Designing a minibinder against SgrB

This site on SgrB, a protein from Enterobacteriaceae, posed a problem of mixed chemistry. Aromatic and aliphatic side chains on its loops and strands lay beside arginines and exposed backbone groups. A binder had to cover the nonpolar surface while leaving the polar groups with partners, either its own atoms or water.

Target sequence: MDNGIDWFFNFLYVNRHSDNAGFEGLARGRGEHALMVAQEKKPLRLYVTDRSPDALSVSDSLTHRASLPWFLKDISGLHYDRNNGLLYVLSHESAVVVVSGLDGGRKVMSLHRGLCGLRSDIPQAEGITSDDRDTLWIVSEPNLFYRFTRTAAS

Starting binder sequence: SLEEMIRRAKNPEGLSPAEMIQLAFDLGFDANDMHERGEITEEERDEVSMLAWRLHKKAERILANQ

Backbone model:
């Protein structure tokens, strides 16, 4: 017997809503077993499993989509703050993080050089997470790790 | 209002690049929301979204030259 991981394959879902762009983001959603899945582009879509019948499978079509503008160039990462109902959508090509509230409030964090304290553009932002309080992290190729802390609004 | 944001996007003098980017996304979000609610047509939504895209590109160009 192999000494590896004891996780077993159970289910494959193939996204038939796009033939040339796939899923690029995955995060825990609102409920205990809910998931959020991002379609990278063409078109950009967010799917949710707001009533997942099975924590191990997505057996029905993902029916929720977020109102992301079509000019958002890609989605390269996804994080969901379950406590505050905030979805963080990382776009490397647009150099933003979109923070979307469940009540429809939306805020954009610019990641362009010269903003948020950045001295240069992030070369290839591909991962995002948060402590869901005051700290946000982004990872980038080739080997970069960024930390952002919230500042008081003034 | 959407009308006020459109006017500002067409005449963005005085806006910082960060403010331009925020306005562009606000336009896109509001146009999508209004279209989903049936308040504007798909063509109207797309027109606002194109304006927002042009503003976003302007901000990116300014930032690239810093």
């Amino acid at each position: 017997m192999d000494n590896g991981i004891d996780w077993f394959f159970n289910f494959l879902y193939v996204n038939r809503h796009s033939d040339n762009a796939g899923f690029e983001g995955l995060a825990r959603g609102r409920g205990e077993h809910a998931l959020m899945v991002a379609q990278e582009k063409k078109p950009l879509r967010l799917y949710v499993t707001d009533r997942s019948p099975d924590a191990l499978s997505v057996s029905d079509s993902l029916t929720h989509r977020a109102s992301l503008p079509w000019f958002l160039k890609d989605i390269s990462g996804l994080h969901y703050d379950r406590n505050n109902g905030l979805l963080y959508v990382l776009s490397h090509e647009s150099a933003v993080v979109v923070v979307s509230g469940l009540d429809g409030g939306r805020k954009v964090m610019s990641l362009h050089r010269g903003l948020c304290g950045l001295r240069s553009d992030i070369p290839q932002a591909e991962g995002i997470t948060s402590d869901d309080r005051d700290t946000l992290w982004i990872v980038s190729e080739p080997n970069l790790f960024y930390r952002f802390t919230r500042t008081a609004a003034s | 209002s959407l009308e006020e944001m459109i006017r500002r996007a067409k005449n963005p003098e005085g806006l910082s690049p960060a403010e331009m980017i925020q306005l562009a996304f606000d336009l896109g979000f509001d146009a999508n929301d209004m279209h989903e609610r049936g308040e504007i047509t798909e063509e109207e939504r797309d027109e606002v979204s194109m304006l927002a895209w042009r503003l976003h590109k302007k901000a990116e160009r300014i930032l690239a030259n810093q």

All structures described here were computed models of the complex, and all binding outcomes were predictions drawn from them, not measurements.

The 66-residue binder met the target with its second and third helices. Helix 2 lay across target P69 and the strand residues V96, V98 and V108, while helix 3 ran from target W70 and F71 to the loop bearing H112, R113 and L115. Each variant was made from the best design up to that point, called the working design, and compared with it.

1. I21E/N32D put two acids on helix 2. Binder I21 had grazed target V96, V108, S110 and H112, while binder N32 had hydrogen-bonded to the backbone of target S67 and L68. The predicted interface was far worse than that of the working design. The variant could not be placed reliably, so its contacts were unknown. Aspartate lacks the amide hydrogen-bond donor of asparagine, and glutamate may have suited the valines poorly, but neither effect was isolated.

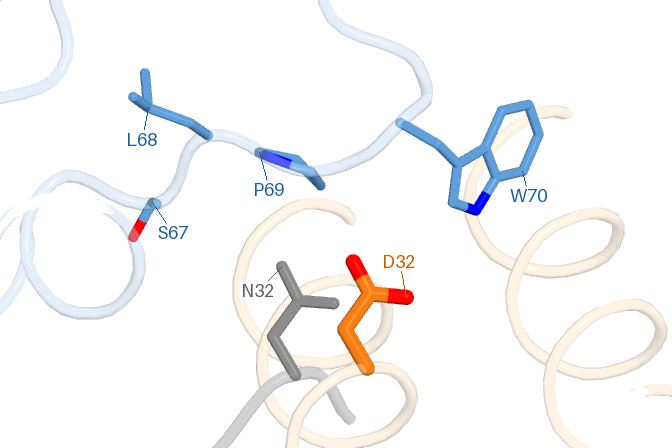
N32D is shown with the old side chain in gray, the new one in orange, and target S67, L68, P69 and W70 in blue. Each close-up shows one of several predicted models, with close polar atoms joined by dashes; only those that persist from model to model count as bonds in the text.

2. L63E changed a leucine near the end of helix 3 that had rested against target H112 and L115, its backbone hydrogen-bonded to target R113. The modeled complex bound far less tightly than the working design did. No dependable binding geometry emerged. A carboxylate was probably a poor substitute for nonpolar packing on this loop, even with an arginine nearby.

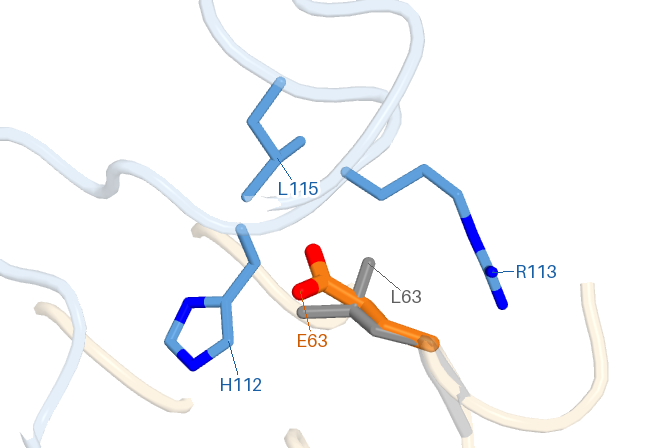
L63E is laid onto the earlier design's pose beside target H112, R113 and L115.

3. S49W/L63T altered two parts of helix 3. Binder S49 had touched and hydrogen-bonded to target W70, and binder L63 had covered target H112 and L115. Predicted affinity fell, and the binder's placement was uncertain. Tryptophan may have crowded target W70, or threonine may have been too short and polar to replace leucine.

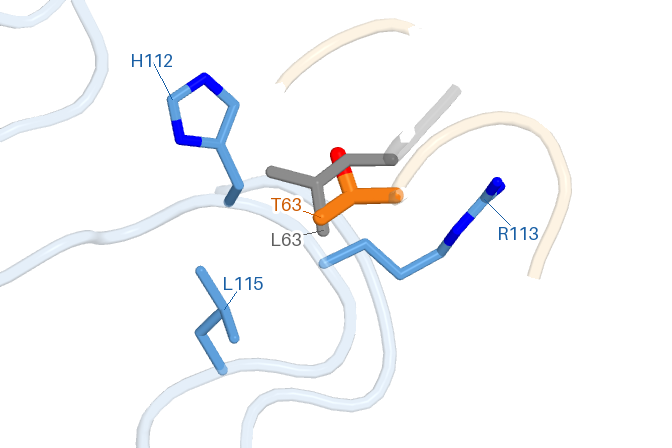
L63T is shown with target H112, R113 and L115.

4. A24L/F29L placed two leucines on helix 2, where A24 had only brushed target F71 and binder F29 had lain against target P69, V98 and R106. In the prediction, the pair seemed to disfavor complex formation. With no trustworthy arrangement to inspect, loss of the broad aromatic face and added bulk at position 24 both remained plausible causes.

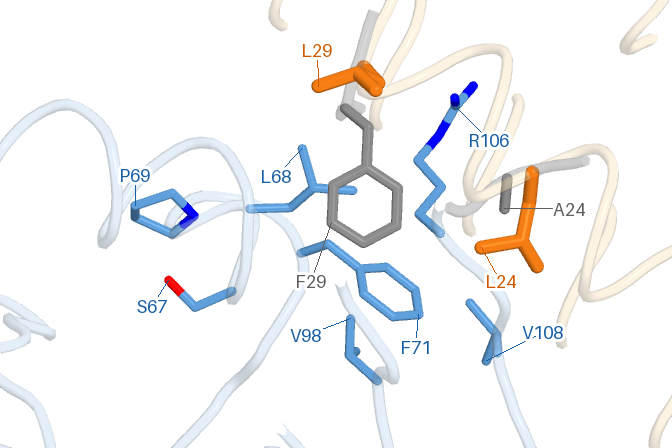
F29L and A24L appear among target P69, F71, V98, R106 and V108.

5. A18V/Q22I introduced two beta-branched residues into helix 2. Binder A18 had touched target L115, and binder Q22 had packed against target V108 and hydrogen-bonded to its backbone. The computed interface was worse than the working design's, and the model settled on no clear docking. Isoleucine cannot form glutamine's side-chain hydrogen bond, and beta branching tends to destabilize helices, so either might have contributed.

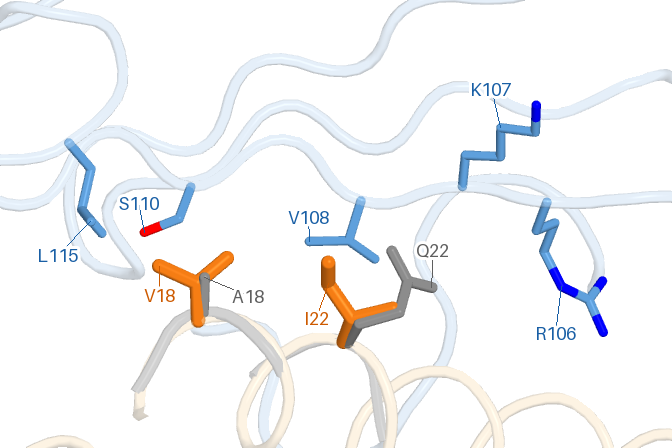
Q22I and A18V appear with target R106, K107, V108, S110 and L115.

6. E60D/A64L edited the far end of helix 3, where E60 had leaned on target H112 and the backbone of binder A64 had hydrogen-bonded to target R113. The variant was predicted to bind less tightly, so the starting sequence remained the working design. New contacts could not be assigned with confidence. The shorter acid may have fallen short of the histidine, or leucine may have disturbed the fit against the loop.

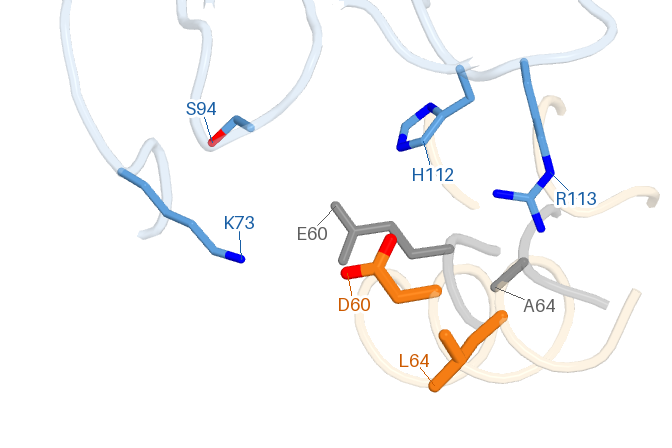
E60D and A64L are shown near target K73, S94, H112 and R113.

7. A52G/W53A shrank two neighbors in helix 3. Binder A52 had contacted target F71, and binder W53 had contacted target W70 and F71. Predicted affinity rose, and this variant became the working design. Binder A53 still packed against target F71, binder G52 only skimmed it, and binder E36 gained a contact with target H64. Smaller side chains perhaps let the target's aromatic pair seat more comfortably, though neither edit could be credited alone.

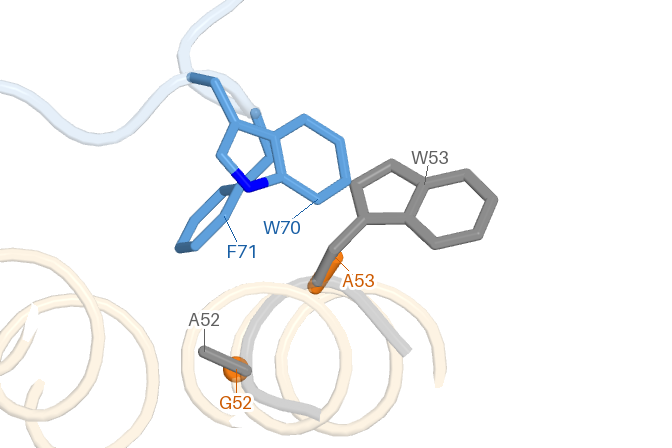
W53A and A52G are shown with target W70 and F71.

8. H35E/S49T changed a helix 2 histidine with no lasting target contact and a helix 3 serine that had rested on target W70. Relative to the working design, the pair seemed to favor complex formation in the model, and both edits were carried forward. Binder T49 reached both target W70 and F71, while binder E35 found no steady partner. Binder H56 gained contact with target F71, and binder A64 lost its backbone bond to target R113. Threonine's extra methyl group plausibly filled a small gap, although an indirect effect of H35E was not excluded.

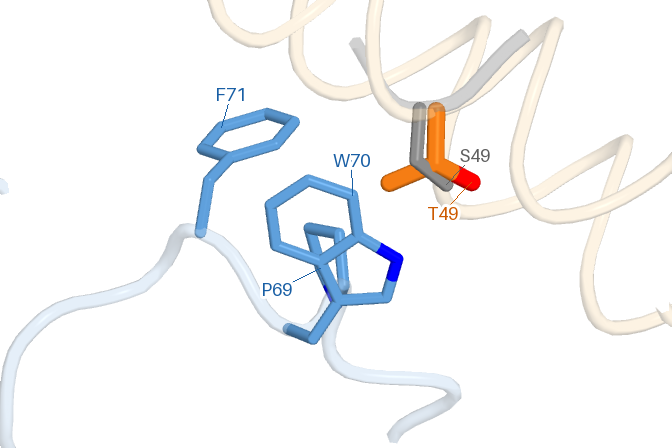
S49T appears beside target P69, W70 and F71.

9. D33A replaced a helix 2 aspartate that had formed a hydrogen bond with target S67 and a salt bridge with target R106. The predicted interface was about equal to that of the working design, which was retained. Alanine made no persistent target contact. The lost interactions had probably been worth little on balance, as often happens when polar groups must give up water to pair.

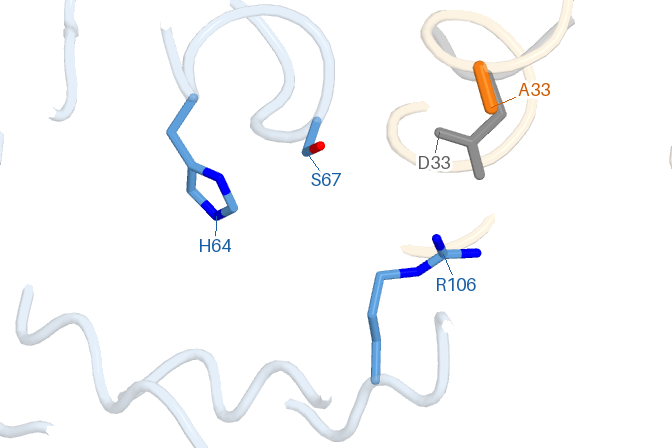
D33A is shown with target H64, S67 and R106.

10. H56F exchanged one ring for another on helix 3, where the histidine had touched target F71. The modeled complex bound more tightly, and the edit joined the working design. Phenylalanine kept that contact and also reached target S94 and H112. Its larger, nonpolar ring probably filled the space between these loops better, and here the gain belonged to a single edit.

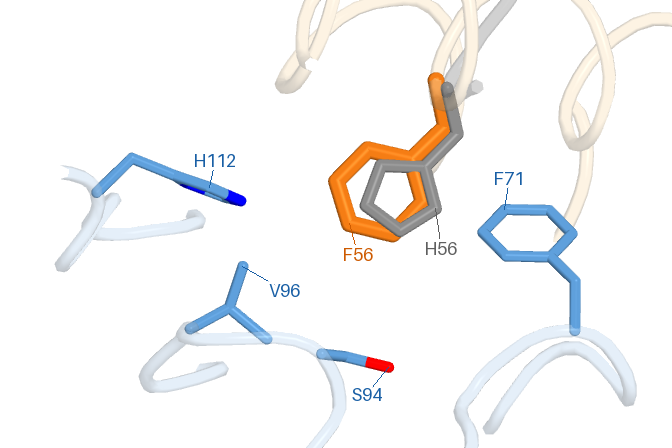
H56F appears among target F71, S94, V96 and H112.

11. N32R replaced the helix 2 asparagine that had hydrogen-bonded to the backbone of target L68. Predicted affinity fell steeply. Arginine still bonded to that backbone and packed against target S67, but it brought its positive charge close to target R65. Repulsion, or the cost of fitting a long side chain, probably outweighed those contacts.

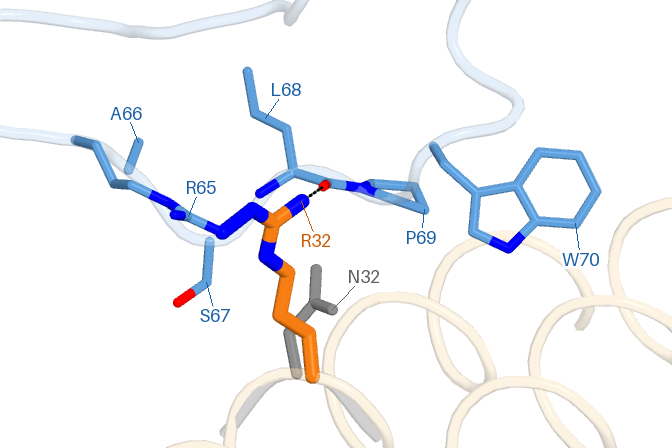
N32R is shown beside target R65, S67 and L68.

12. T41S/F56K changed a binder loop threonine that had no regular target contact and the helix 3 ring that had spanned target F71, S94 and H112. In the prediction, the pair strongly disfavored complex formation. Lysine touched target F71 and hydrogen-bonded to the backbone of target S94, but no longer packed against target H112. Binder F29 lost contact with target S67, and binder N32 and D46 lost their respective hydrogen bonds to target L68 and W70. Putting a flexible, charged chain in place of the ring was the likelier cause, though it was not tested alone.

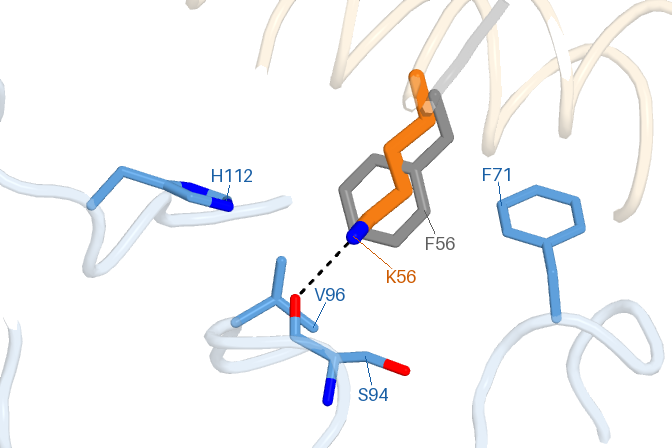
F56K appears among target F71, S94, V96 and H112.

13. M50K/G52N put polar side chains on helix 3, where M50 had lain against target W70 and binder G52 had scarcely met target F71. The computed interface was far worse than the working design's. Asparagine packed against target F71, but lysine found no stable contact. Binder D46 lost its bond to target W70, and binder F29 lost contact with target S67 and V108. Uncovering the tryptophan or wedging a side chain against target F71 may have shifted the binder.

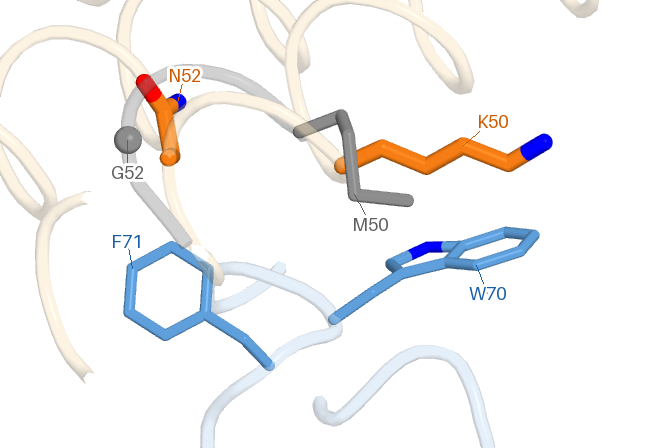
G52N and M50K are shown with target W70 and F71.

14. N32G/A53K edited both contact helices. Binder N32 had bonded to the backbone of target L68, and binder A53 had touched target F71. The variant was predicted to bind far less tightly. Glycine made no lasting contact, whereas lysine still lay against target F71. The missing hydrogen bond, a more flexible helix 2 and a bulky charge beside the ring were all possible causes.

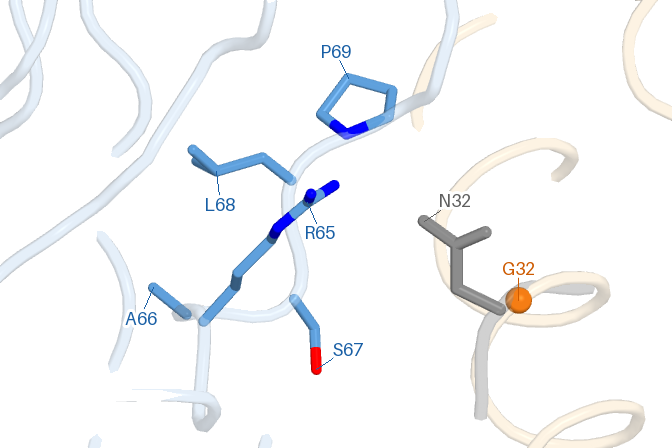
N32G appears beside target R65, S67, L68 and P69.

15. A18I/N32S changed two helix 2 residues, the alanine against target L115 and the asparagine bonded to the backbone of target L68. Predicted affinity dropped sharply. Isoleucine kept the contact with target L115, and binder E36 gained a hydrogen bond to target H64, but serine merely grazed target S67. Serine was probably too short to make the backbone bond, although bulk at position 18 might also have mattered.

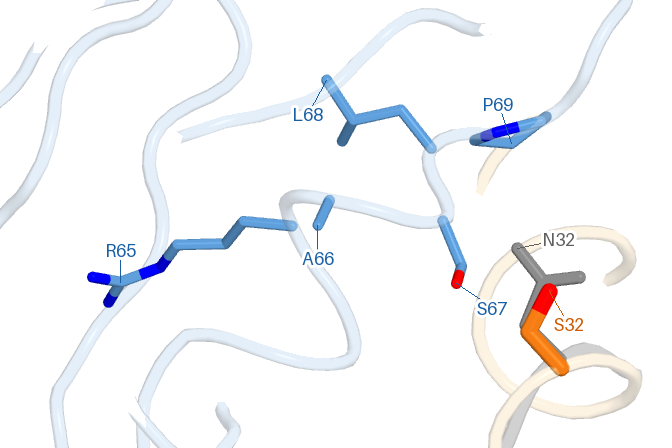
N32S is shown with target R65, S67, L68 and P69.

16. D33L/A53F replaced the helix 2 acid paired with target R106 and the helix 3 alanine against target F71. The pair seemed to disfavor complex formation in the model. Leucine made no steady contact, while phenylalanine packed against target F71. Binder E36 gained a hydrogen bond to target H64, and binder K57 came near the like charge of target K73. Since removing the aspartate had earlier changed little, renewed bulk at position 53 and this repulsion were the likelier explanations.

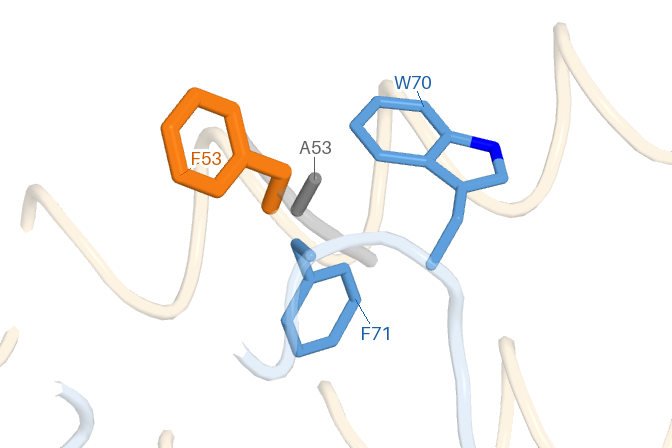
A53F appears beside target W70 and F71.

17. A24Y enlarged a helix 2 alanine that had lightly touched target F71. The predicted interface was far worse than that of the working design. Tyrosine packed against that ring, and binder I21, E36 and R45 gained contacts with target S110, H64 and W70, respectively. However, binder F25 lost target V98, and binder D46 and M50 both lost target W70. The large side chain probably displaced the binder, trading well-fitted contacts for poorer ones.

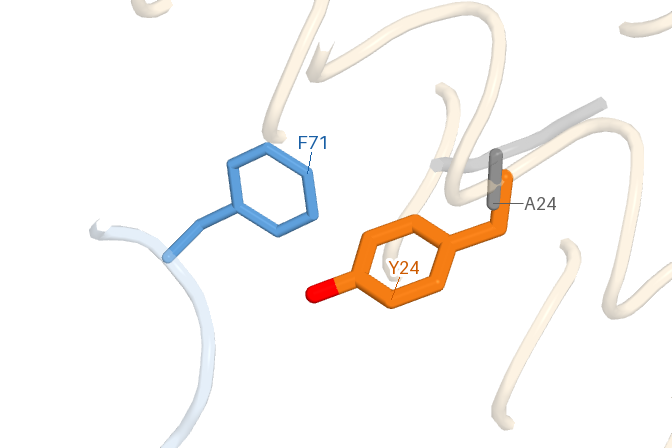
A24Y is shown with target F71.

The best design overall was variant 10, which carried H35E/S49T/A52G/W53A/H56F. It was predicted to bind far better than the starting design, and its interface was modeled with confidence.

Final binder sequence: SLEEMIRRAKNPEGLSPAEMIQLAFDLGFDANDMEERGEITEEERDEVTMLGARLFKKAERILANQ

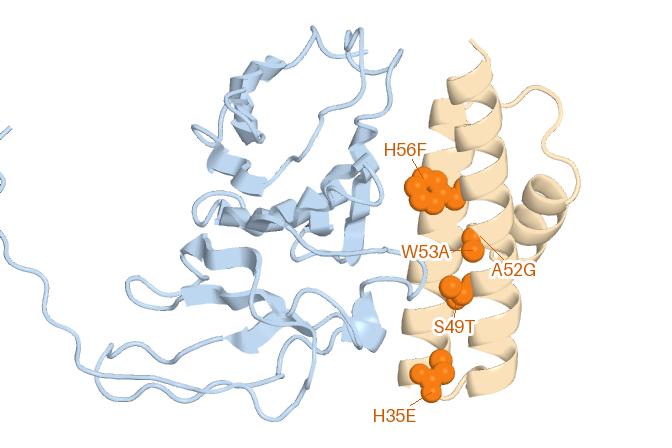
The whole final complex is shown with the target in pale blue, the binder in pale orange, and the side chains that differ from the start as orange spheres.

On helix 2, the predictions favored an aromatic center flanked by neutral amides. Binder F25, which was never edited, and F29 covered target P69 and the strand valines, while binder Q22 and N32 hydrogen-bonded to the target backbone. Every variant that replaced N32 fared far worse, although only arginine was tried alone. The salt bridge from binder D33 appeared dispensable.

On helix 3, they favored a low surface opposite target W70 and F71, formed by binder T49, G52 and A53, with binder M50 and D46 holding the tryptophan. The preference for small residues there rested on paired edits. Single edits supported nonpolar side chains farther along: phenylalanine at 56 to span target F71, S94 and H112, and leucine at 63 against target H112 and L115. The changes to avoid, by these predictions, were bulk at binder position 24, an acid at 63, a positive charge at 32 near target R65 and, less certainly, lysine at 50 or 56 and larger side chains at 49, 52 or 53.